The target is the T9SS type A sorting domain-containing protein from Bacteroidales, possibly just one domain of it.

Target sequence: MKHILLTSALSLIALLSSASTTGVPESGWESVKSDVQDTRMVVKEPEIEIRTAPLLIVVSTSQQVRIKIFSILGRLVSDATLQPGTSRLSLDSHGVYIVKAGTLTCKVAI

Starting nanobody, numbered sequentially along the chain: QVQLQESGGGLVQAGGSLRLSCAASGNTYGIDFLGWYRQAPGKEREFVAAIFDGGITNYADSVKGRFTISRDNAKNTVYLQMNSLKPEDTAVYYCASESFDYWGQGTQVTVSS

A model of the two together, with the target as the first chain:
Amino acid sequence: MKHILLTSALSLIALLSSASTTGVPESGWESVKSDVQDTRMVVKEPEIEIRTAPLLIVVSTSQQVRIKIFSILGRLVSDATLQPGTSRLSLDSHGVYIVKAGTLTCKVAI
Amino acid sequence: QVQLQESGGGLVQAGGSLRLSCAASGNTYGIDFLGWYRQAPGKEREFVAAIFDGGITNYADSVKGRFTISRDNAKNTVYLQMNSLKPEDTAVYYCASESFDYWGQGTQVTVSS
Repeated sequence: MKHILLTSALSLIALLSSASTTGVPESGWESVKSDVQDTRMVVKEPEIEIRTAPLLIVVSTSQQVRIKIFSILGRLVSDATLQPGTSRLSLDSHGVYIVKAGTLTCKVAI
Repeated sequence: QVQLQESGGGLVQAGGSLRLSCAASGNTYGIDFLGWYRQAPGKEREFVAAIFDGGITNYADSVKGRFTISRDNAKNTVYLQMNSLKPEDTAVYYCASESFDYWGQGTQVTVSS
């Protein structure tokens, strides 16, 4: 009971801590299955589209892509790798942000 | 680990020009932003100008039209061309990477009347 339970608890806690890294908002990106309505096109390229709406950035990509979102002052707001498909990110504040998607970089207003 | 080194500061008369440099060395892979900030005595550090990967730039309103930020990727160096300098531009100028993980030690700019 004593040693086995303790060992299991420690392993579980470590695993949960690693897996959940808790509450650190994973990027906050959500995969979506259908088109996101009422968005403005910002970037239209063969392999990637970036659209915006108030407090929202939407990325559609045909390939895995790393996305970084910066405030205009250089603070990193999000750093995530998106899978093929459409993903959306809700932001807390209106404003101008810089989006780097693979080799593409653009300025967006949300 | 990245090291940032500023240079090019000095004393200049109002209306003059200076060019600051920020040289990045070490493991510079994945740095997508470099920015200039300044701090005058008794004031908080304030944003001046930034350049992102892809060449997108941003400027504080107080320096727009007078300052120009640029980069030389072959040298891992970002420049701040400062024209039409005013006494109010007197400060220590710092270079920083994204999310302010790395800072230089600063270079003094003094603009006399």

Every structure and outcome below was predicted by computer, and nothing was measured in a lab.

## Round 1: D32N/F33M

Both substitutions were in the binder's CDR1. Asp32 had formed salt bridges with target Lys68 and Lys100 and touched Phe70, while Phe33 lay against target Leu73 and Gly74. The modelled interface deteriorated, so the starting design remained the incumbent.

Asn32 kept Phe70 and a hydrogen bond to Lys100, and Met33 touched only Gly74. Removing the negative charge beside two lysines was a plausible cause, though the substitutions were not separated.

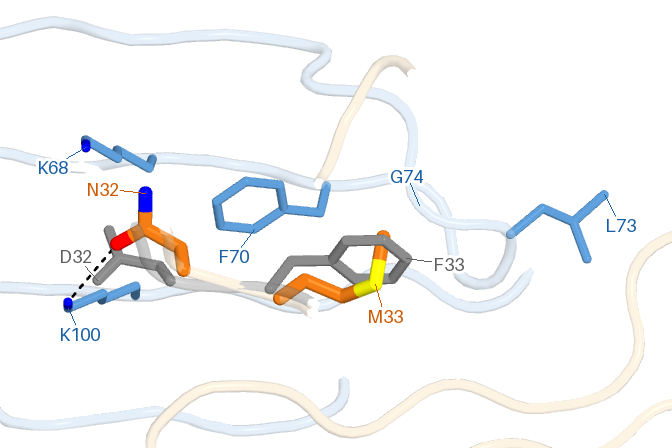
D32N/F33M near target Lys68, Phe70, Leu73, Gly74 and Lys100, with old side chains gray, new ones orange and target residues blue. Each close-up shows one of several predicted models, with close polar atoms joined by dashes; the text follows the consensus of the predictions, so the two can differ.

## Round 2: F33Y

This added a hydroxyl to binder Phe33, the ring resting on target Leu73 and Gly74. The modelled interface was essentially unchanged, and the incumbent stayed.

Tyr33 kept both contacts and hydrogen-bonded to the Leu73 backbone. That bond may only have repaid the cost of taking the hydroxyl out of water.

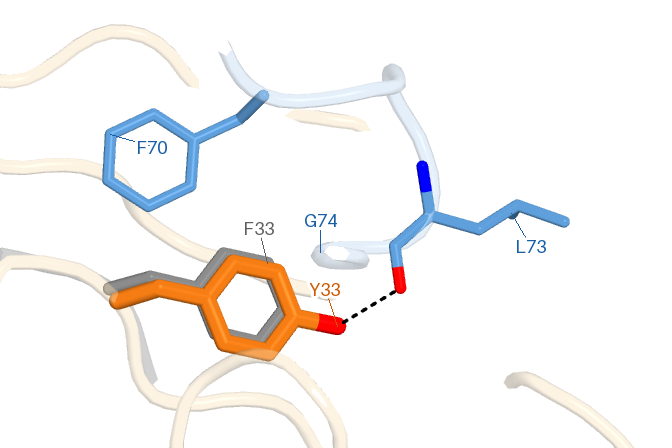
F33Y beside target Phe70, Leu73 and Gly74.

## Round 3: L34M/S99G

Binder Leu34, in CDR1, had no lasting contact with the target. Ser99, in CDR3, hydrogen-bonded to the backbone of target Gly74 and Leu76. The variant was a better predicted binder and became the incumbent.

Met34 also stayed off the target, and Gly99 only grazed Phe70, Gly74 and Leu76. However, binder Phe100 now met target Gly74 and Arg75, and binder Asp53 gained a hydrogen bond to Thr105, while Phe33 left Leu73. Glycine may have let CDR3 settle more favorably, although Met34 could have contributed indirectly.

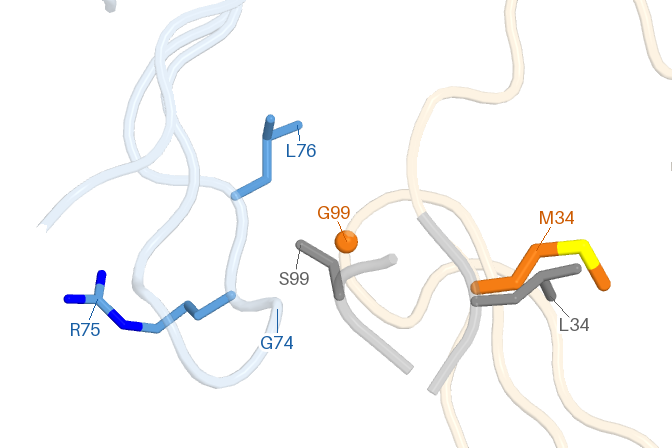
L34M/S99G, with target Gly74, Arg75 and Leu76.

## Round 4: F33G/F100N

Two binder rings were replaced: Phe33, now against target Phe70 and Gly74, and Phe100 in CDR3, against Gly74 and Arg75. The modelled interface deteriorated sharply, and the pair was dropped.

No reliable binding pose emerged. Glycine and asparagine probably covered too little of the surface around target Gly74, but either substitution could have been responsible.

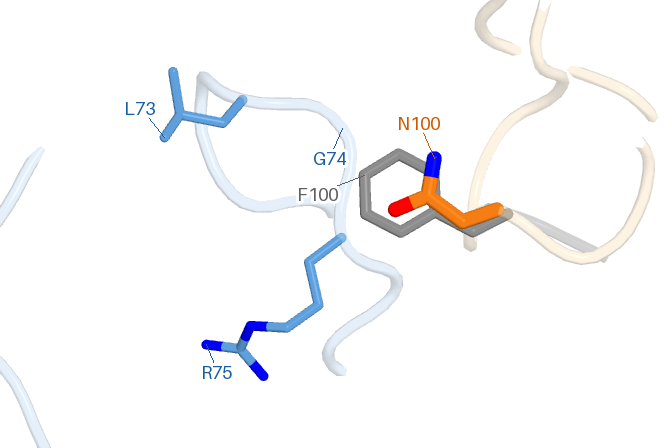
F100N near target Leu73, Gly74 and Arg75, with the variant overlaid on the earlier design's pose.

## Round 5: G99N

Binder Gly99 had only brushed target Phe70, Gly74 and Leu76. Asparagine there made a poorer predicted binder, so glycine stayed.

Asn99 leaned on Leu76, but in CDR2, Asp53 lost its hydrogen bond to target Thr105 and Ile56 lost target Ile98. Accommodating a side chain here may have shifted the binder at the expense of distant contacts.

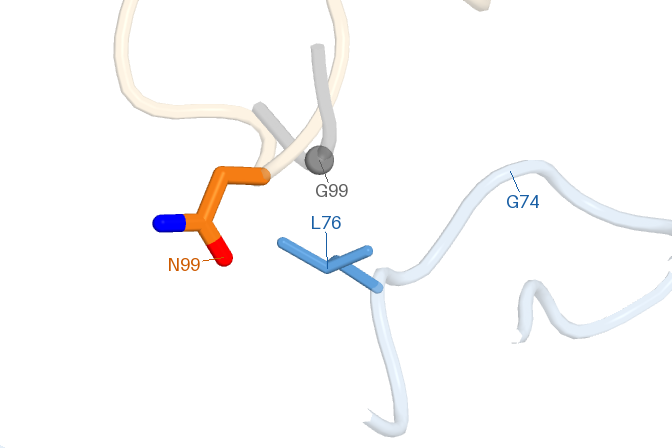
G99N next to target Gly74 and Leu76.

## Round 6: F52S/F100E

Binder Phe52, in CDR2, sat among target Phe70, Ile72, Gly74 and Ile98, and binder Phe100 covered Gly74 and Arg75. The result was a much poorer predicted binder and was discarded.

The variant could not be placed with confidence. Serine would leave a largely hydrophobic patch unfilled, which could account for the loss, but glutamate's share was unknown.

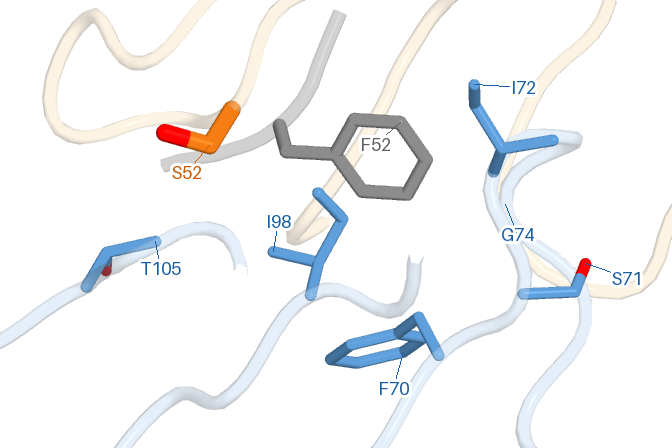
F52S among target Phe70, Ser71, Ile72, Gly74, Ile98 and Thr105.

## Round 7: E98R

This reversed the charge of binder Glu98, a CDR3 residue that formed a salt bridge with target Lys68 and touched Phe70. The modelled interface deteriorated severely, and Glu98 was retained.

There was no dependable pose to inspect. Most likely, arginine both removed the salt bridge and put a bulky positive group next to a lysine.

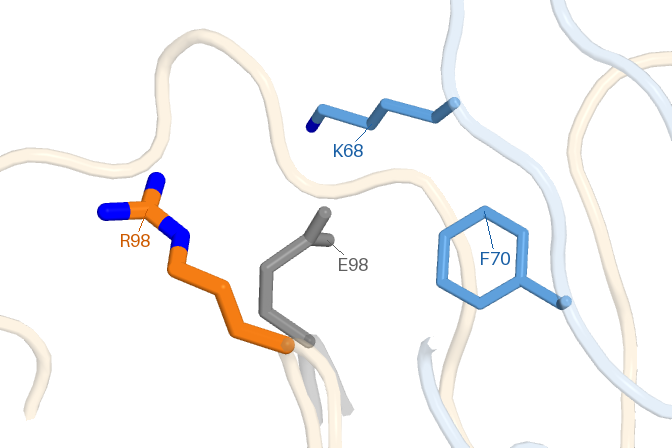
E98R near target Lys68 and Phe70, with the variant superimposed on the earlier design's pose.

## Round 8: F52T

Here binder Phe52 was replaced alone, at its site against target Phe70, Ile72, Gly74 and Ile98. Threonine gave a far poorer predicted binder, leaving the incumbent in place.

The prediction settled on no convincing arrangement, so losing this one ring was enough to undo the modelled complex. A short, partly polar side chain presumably could not span the hydrophobic patch, which also fitted round 6.

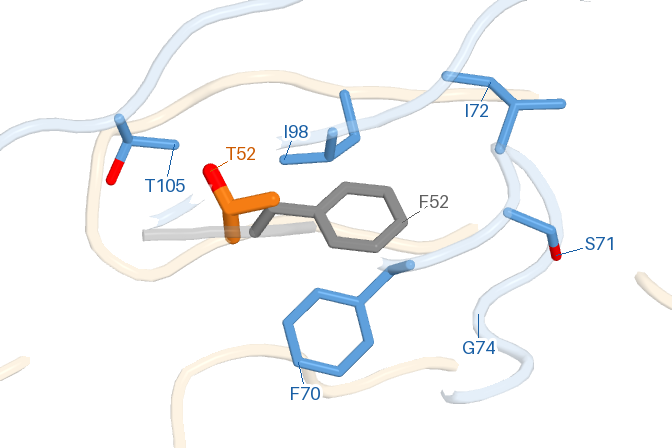
F52T overlaid on the earlier design's pose, with target Phe70, Ser71, Ile72, Gly74, Ile98 and Thr105.

## Round 9: N58H/F100R

Binder Asn58, in CDR2, touched target Ile72 and hydrogen-bonded to its backbone, while binder Phe100 lay on Gly74 and Arg75. The modelled interface improved, and both substitutions were carried forward.

His58 kept the Ile72 contact without the hydrogen bond. Arg100 still lay along Gly74 and Arg75, despite bringing two positive charges together. Arginine's long chain and flat tip can substitute for a ring in packing, but the contacts did not explain the gain or show which substitution produced it.

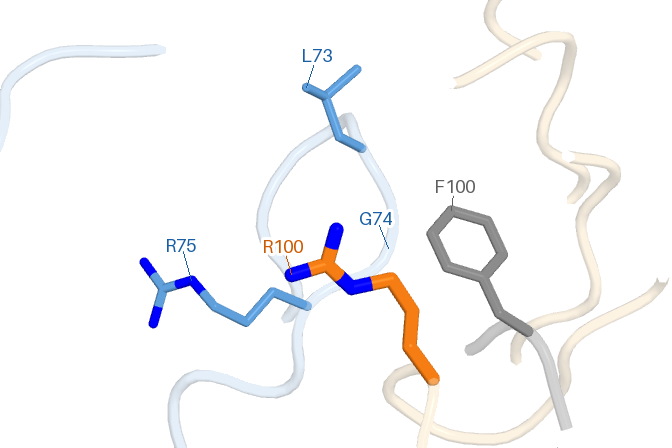
F100R beside target Leu73, Gly74 and Arg75.

## Round 10: D32T/F52V

Binder Asp32 had bridged target Lys68 and Lys100 and touched Phe70, and Phe52 had covered target Phe70, Ile72, Gly74 and Ile98. This was a much poorer predicted binder and was not kept.

Thr32 still touched Phe70 and Lys100, but a hydrogen bond to Lys68 replaced the salt bridges. Val52 reached only Ile98, which binder Ile56 no longer touched. A new backbone hydrogen bond from binder Gly99 to target Gly74 did not compensate. Valine's short reach suggested that position 52 needed size as well as hydrophobicity, though the lost charge may also have mattered.

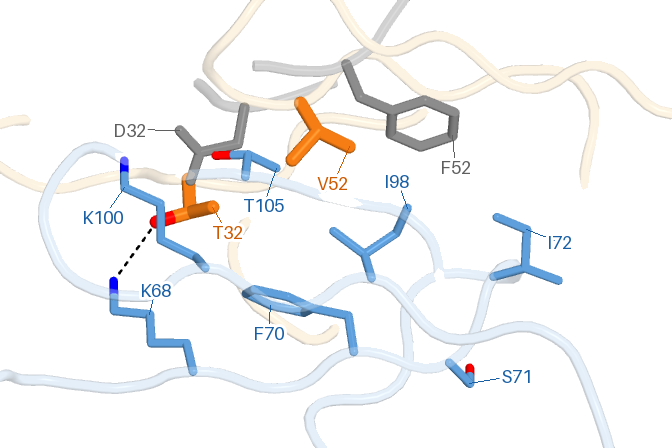
D32T/F52V among target Lys68, Phe70, Ile72, Ile98 and Lys100.

## Round 11: F33M

Methionine was tried alone in place of binder Phe33, which rested on target Phe70 and Gly74. The modelled interface improved, making this the new incumbent.

Met33 kept both contacts, and binder Gly99 gained a backbone-to-backbone hydrogen bond with target Leu76. A flexible hydrophobic chain may have let the neighboring CDR3 seat better. This cast more suspicion on D32N in round 1, although the surrounding sequence had changed since then.

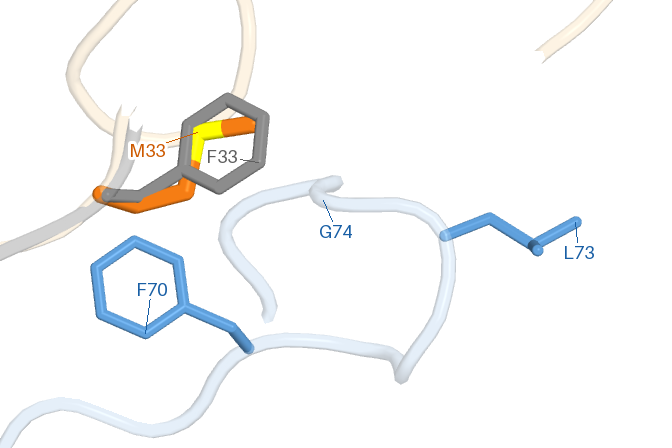
F33M near target Phe70, Leu73 and Gly74.

## Round 12: G99E/D101Y

In the binder's CDR3, Gly99 held the backbone hydrogen bond to target Leu76, and Asp101 barely reached that same residue. The pair made a poorer predicted binder and was set aside.

Neither Glu99 nor Tyr101 kept a consistent target contact, and binder Arg100 lost Gly74. The larger side chains seemed to draw the loop away, in line with round 5, but their effects could not be separated.

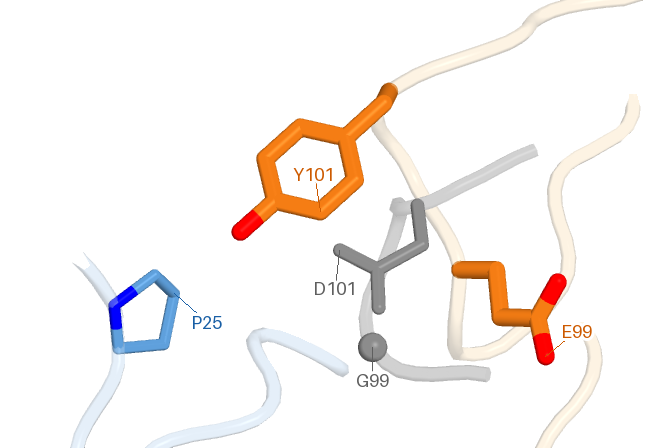
G99E/D101Y with target Pro25, the old binder overlaid on the new pose.

## Round 13: M33N

Binder Met33, in contact with target Phe70 and Gly74, was exchanged for a shorter, polar residue. The modelled interface deteriorated greatly, so methionine stayed.

Asn33 touched Gly74 and hydrogen-bonded to its backbone but lost Phe70. Binder Ile56 picked up target Lys107, while Phe52 lost target Ile72 and the hydrogen bonds from Asp53 to target Thr105 and Gly99 to target Leu76 disappeared. Since phenylalanine, tyrosine and methionine had all been accommodated, nonpolar bulk appeared to matter more here than a hydrogen bond.

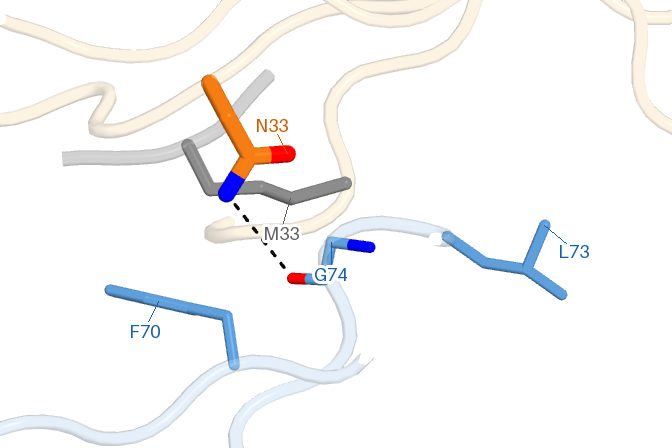
M33N beside target Phe70, Leu73 and Gly74.

## Round 14: G99S

This restored the original serine at binder position 99, where glycine was bonded to the backbone of target Leu76. The reversion was a poorer predicted binder, and the incumbent stood.

Ser99 made no stable contact, and binder Arg100 came away from target Gly74 and Arg75, although binder Glu98 regained Phe70. Even a small side chain apparently disturbed the loop, supporting the idea that glycine had helped in round 3.

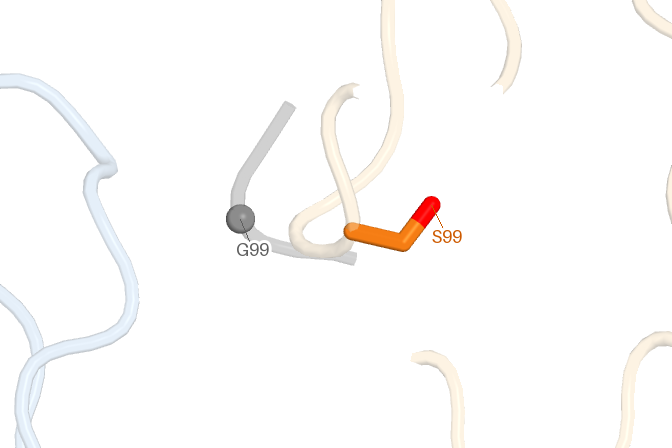
G99S, with the old binder overlaid on the new pose and no target residue close enough to draw.

## Round 15: H58N/G99S

Two binder positions reverted together: His58, which touched target Ile72, and Gly99, which hydrogen-bonded to target Leu76. The modelled interface deteriorated, and neither reversion was kept.

Asn58 recovered its hydrogen bond to the Ile72 backbone, but Ser99 again lacked a lasting contact. Binder Arg100 traded its packing on target Gly74 and Arg75 for a hydrogen bond to the Leu73 backbone. Because G99S alone had also been a setback, this said little about histidine's value.

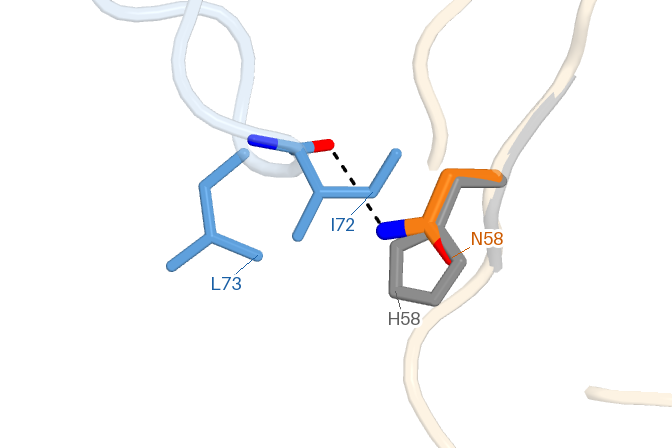
H58N next to target Ile72 and Leu73.

## Round 16: D32M/R100N

Binder Asp32 had paired with target Lys68 and Lys100 and touched Phe70, while binder Arg100 lay along Gly74 and Arg75. A far poorer predicted binder resulted, and the incumbent was unchanged.

No trustworthy pose was found. Methionine could not form the salt bridges, and asparagine offered less surface than arginine, so either loss might have been decisive.

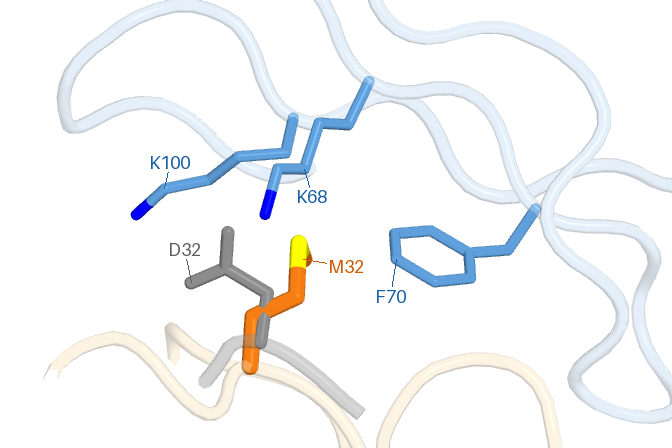
D32M near target Lys68, Phe70 and Lys100.

## Round 17: I56N/G99W

Binder Ile56, in CDR2, rested on target Ile98, Thr105 and Cys106, and Gly99 held its backbone bond to target Leu76. The modelled interface deteriorated drastically, and the pair was discarded.

Again the binding position was too uncertain to read contacts from. Tryptophan probably crowded a site that had favored glycine, and asparagine may have weakened the nonpolar packing of CDR2.

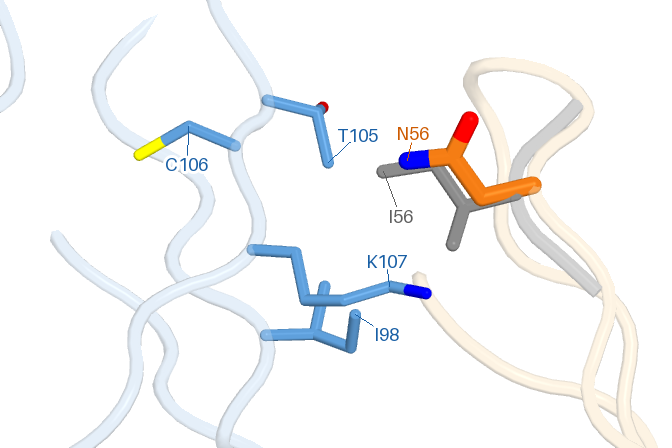
I56N near target Ile98, Thr105, Cys106 and Lys107, with the variant overlaid on the earlier design's pose.

## The final design and what the target wants

The best design overall came from round 11 and carried F33M/L34M/N58H/S99G/F100R. It was a far better predicted binder than the start, with a confidently modelled interface.

Final sequence: QVQLQESGGGLVQAGGSLRLSCAASGNTYGIDMMGWYRQAPGKEREFVAAIFDGGITHYADSVKGRFTISRDNAKNTVYLQMNSLKPEDTAVYYCASEGRDYWGQGTQVTVSS

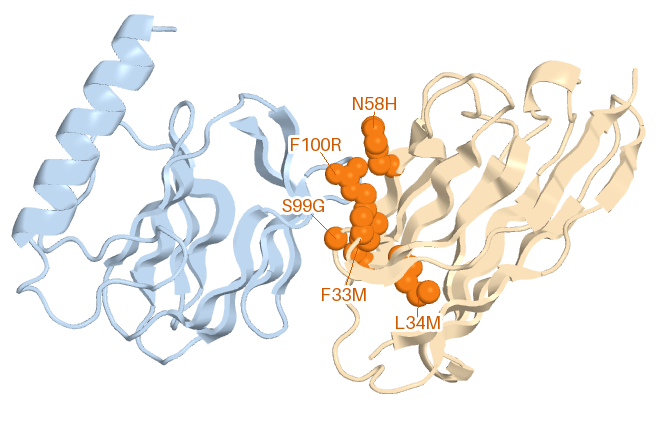
The final complex, with the target pale blue, the binder pale orange and side chains that differ from the start as orange spheres.

The predictions favored a hydrophobic center: binder Phe52 across target Phe70, Ile72, Gly74 and Ile98, and a sizeable, mostly nonpolar residue at 33, with methionine the best tried. Binder Ile56 extended this packing, and framework Tyr37 and Phe47 held target Leu73, though none of these three was tested individually.

Beside that center, the predictions favored acids facing the target's lysines: binder Glu98 toward Lys68, Asp32 toward Lys68 and Lys100, and Asp53 toward Lys100. Only Glu98 was changed alone, and Asp53 was never varied. In CDR3 they favored glycine at 99, with its backbone bonded to target Leu76, and a large residue at 100 along target Gly74 and Arg75. The individual contributions of binder Met34, His58 and Arg100 remained unresolved.

The predictions argued against small or short polar residues at binder positions 33 and 52, a positive charge at 98, any of the side chains tried at 99, and probably the loss of the acid at 32. They also suggested that an added hydrogen bond was a poor trade for packing.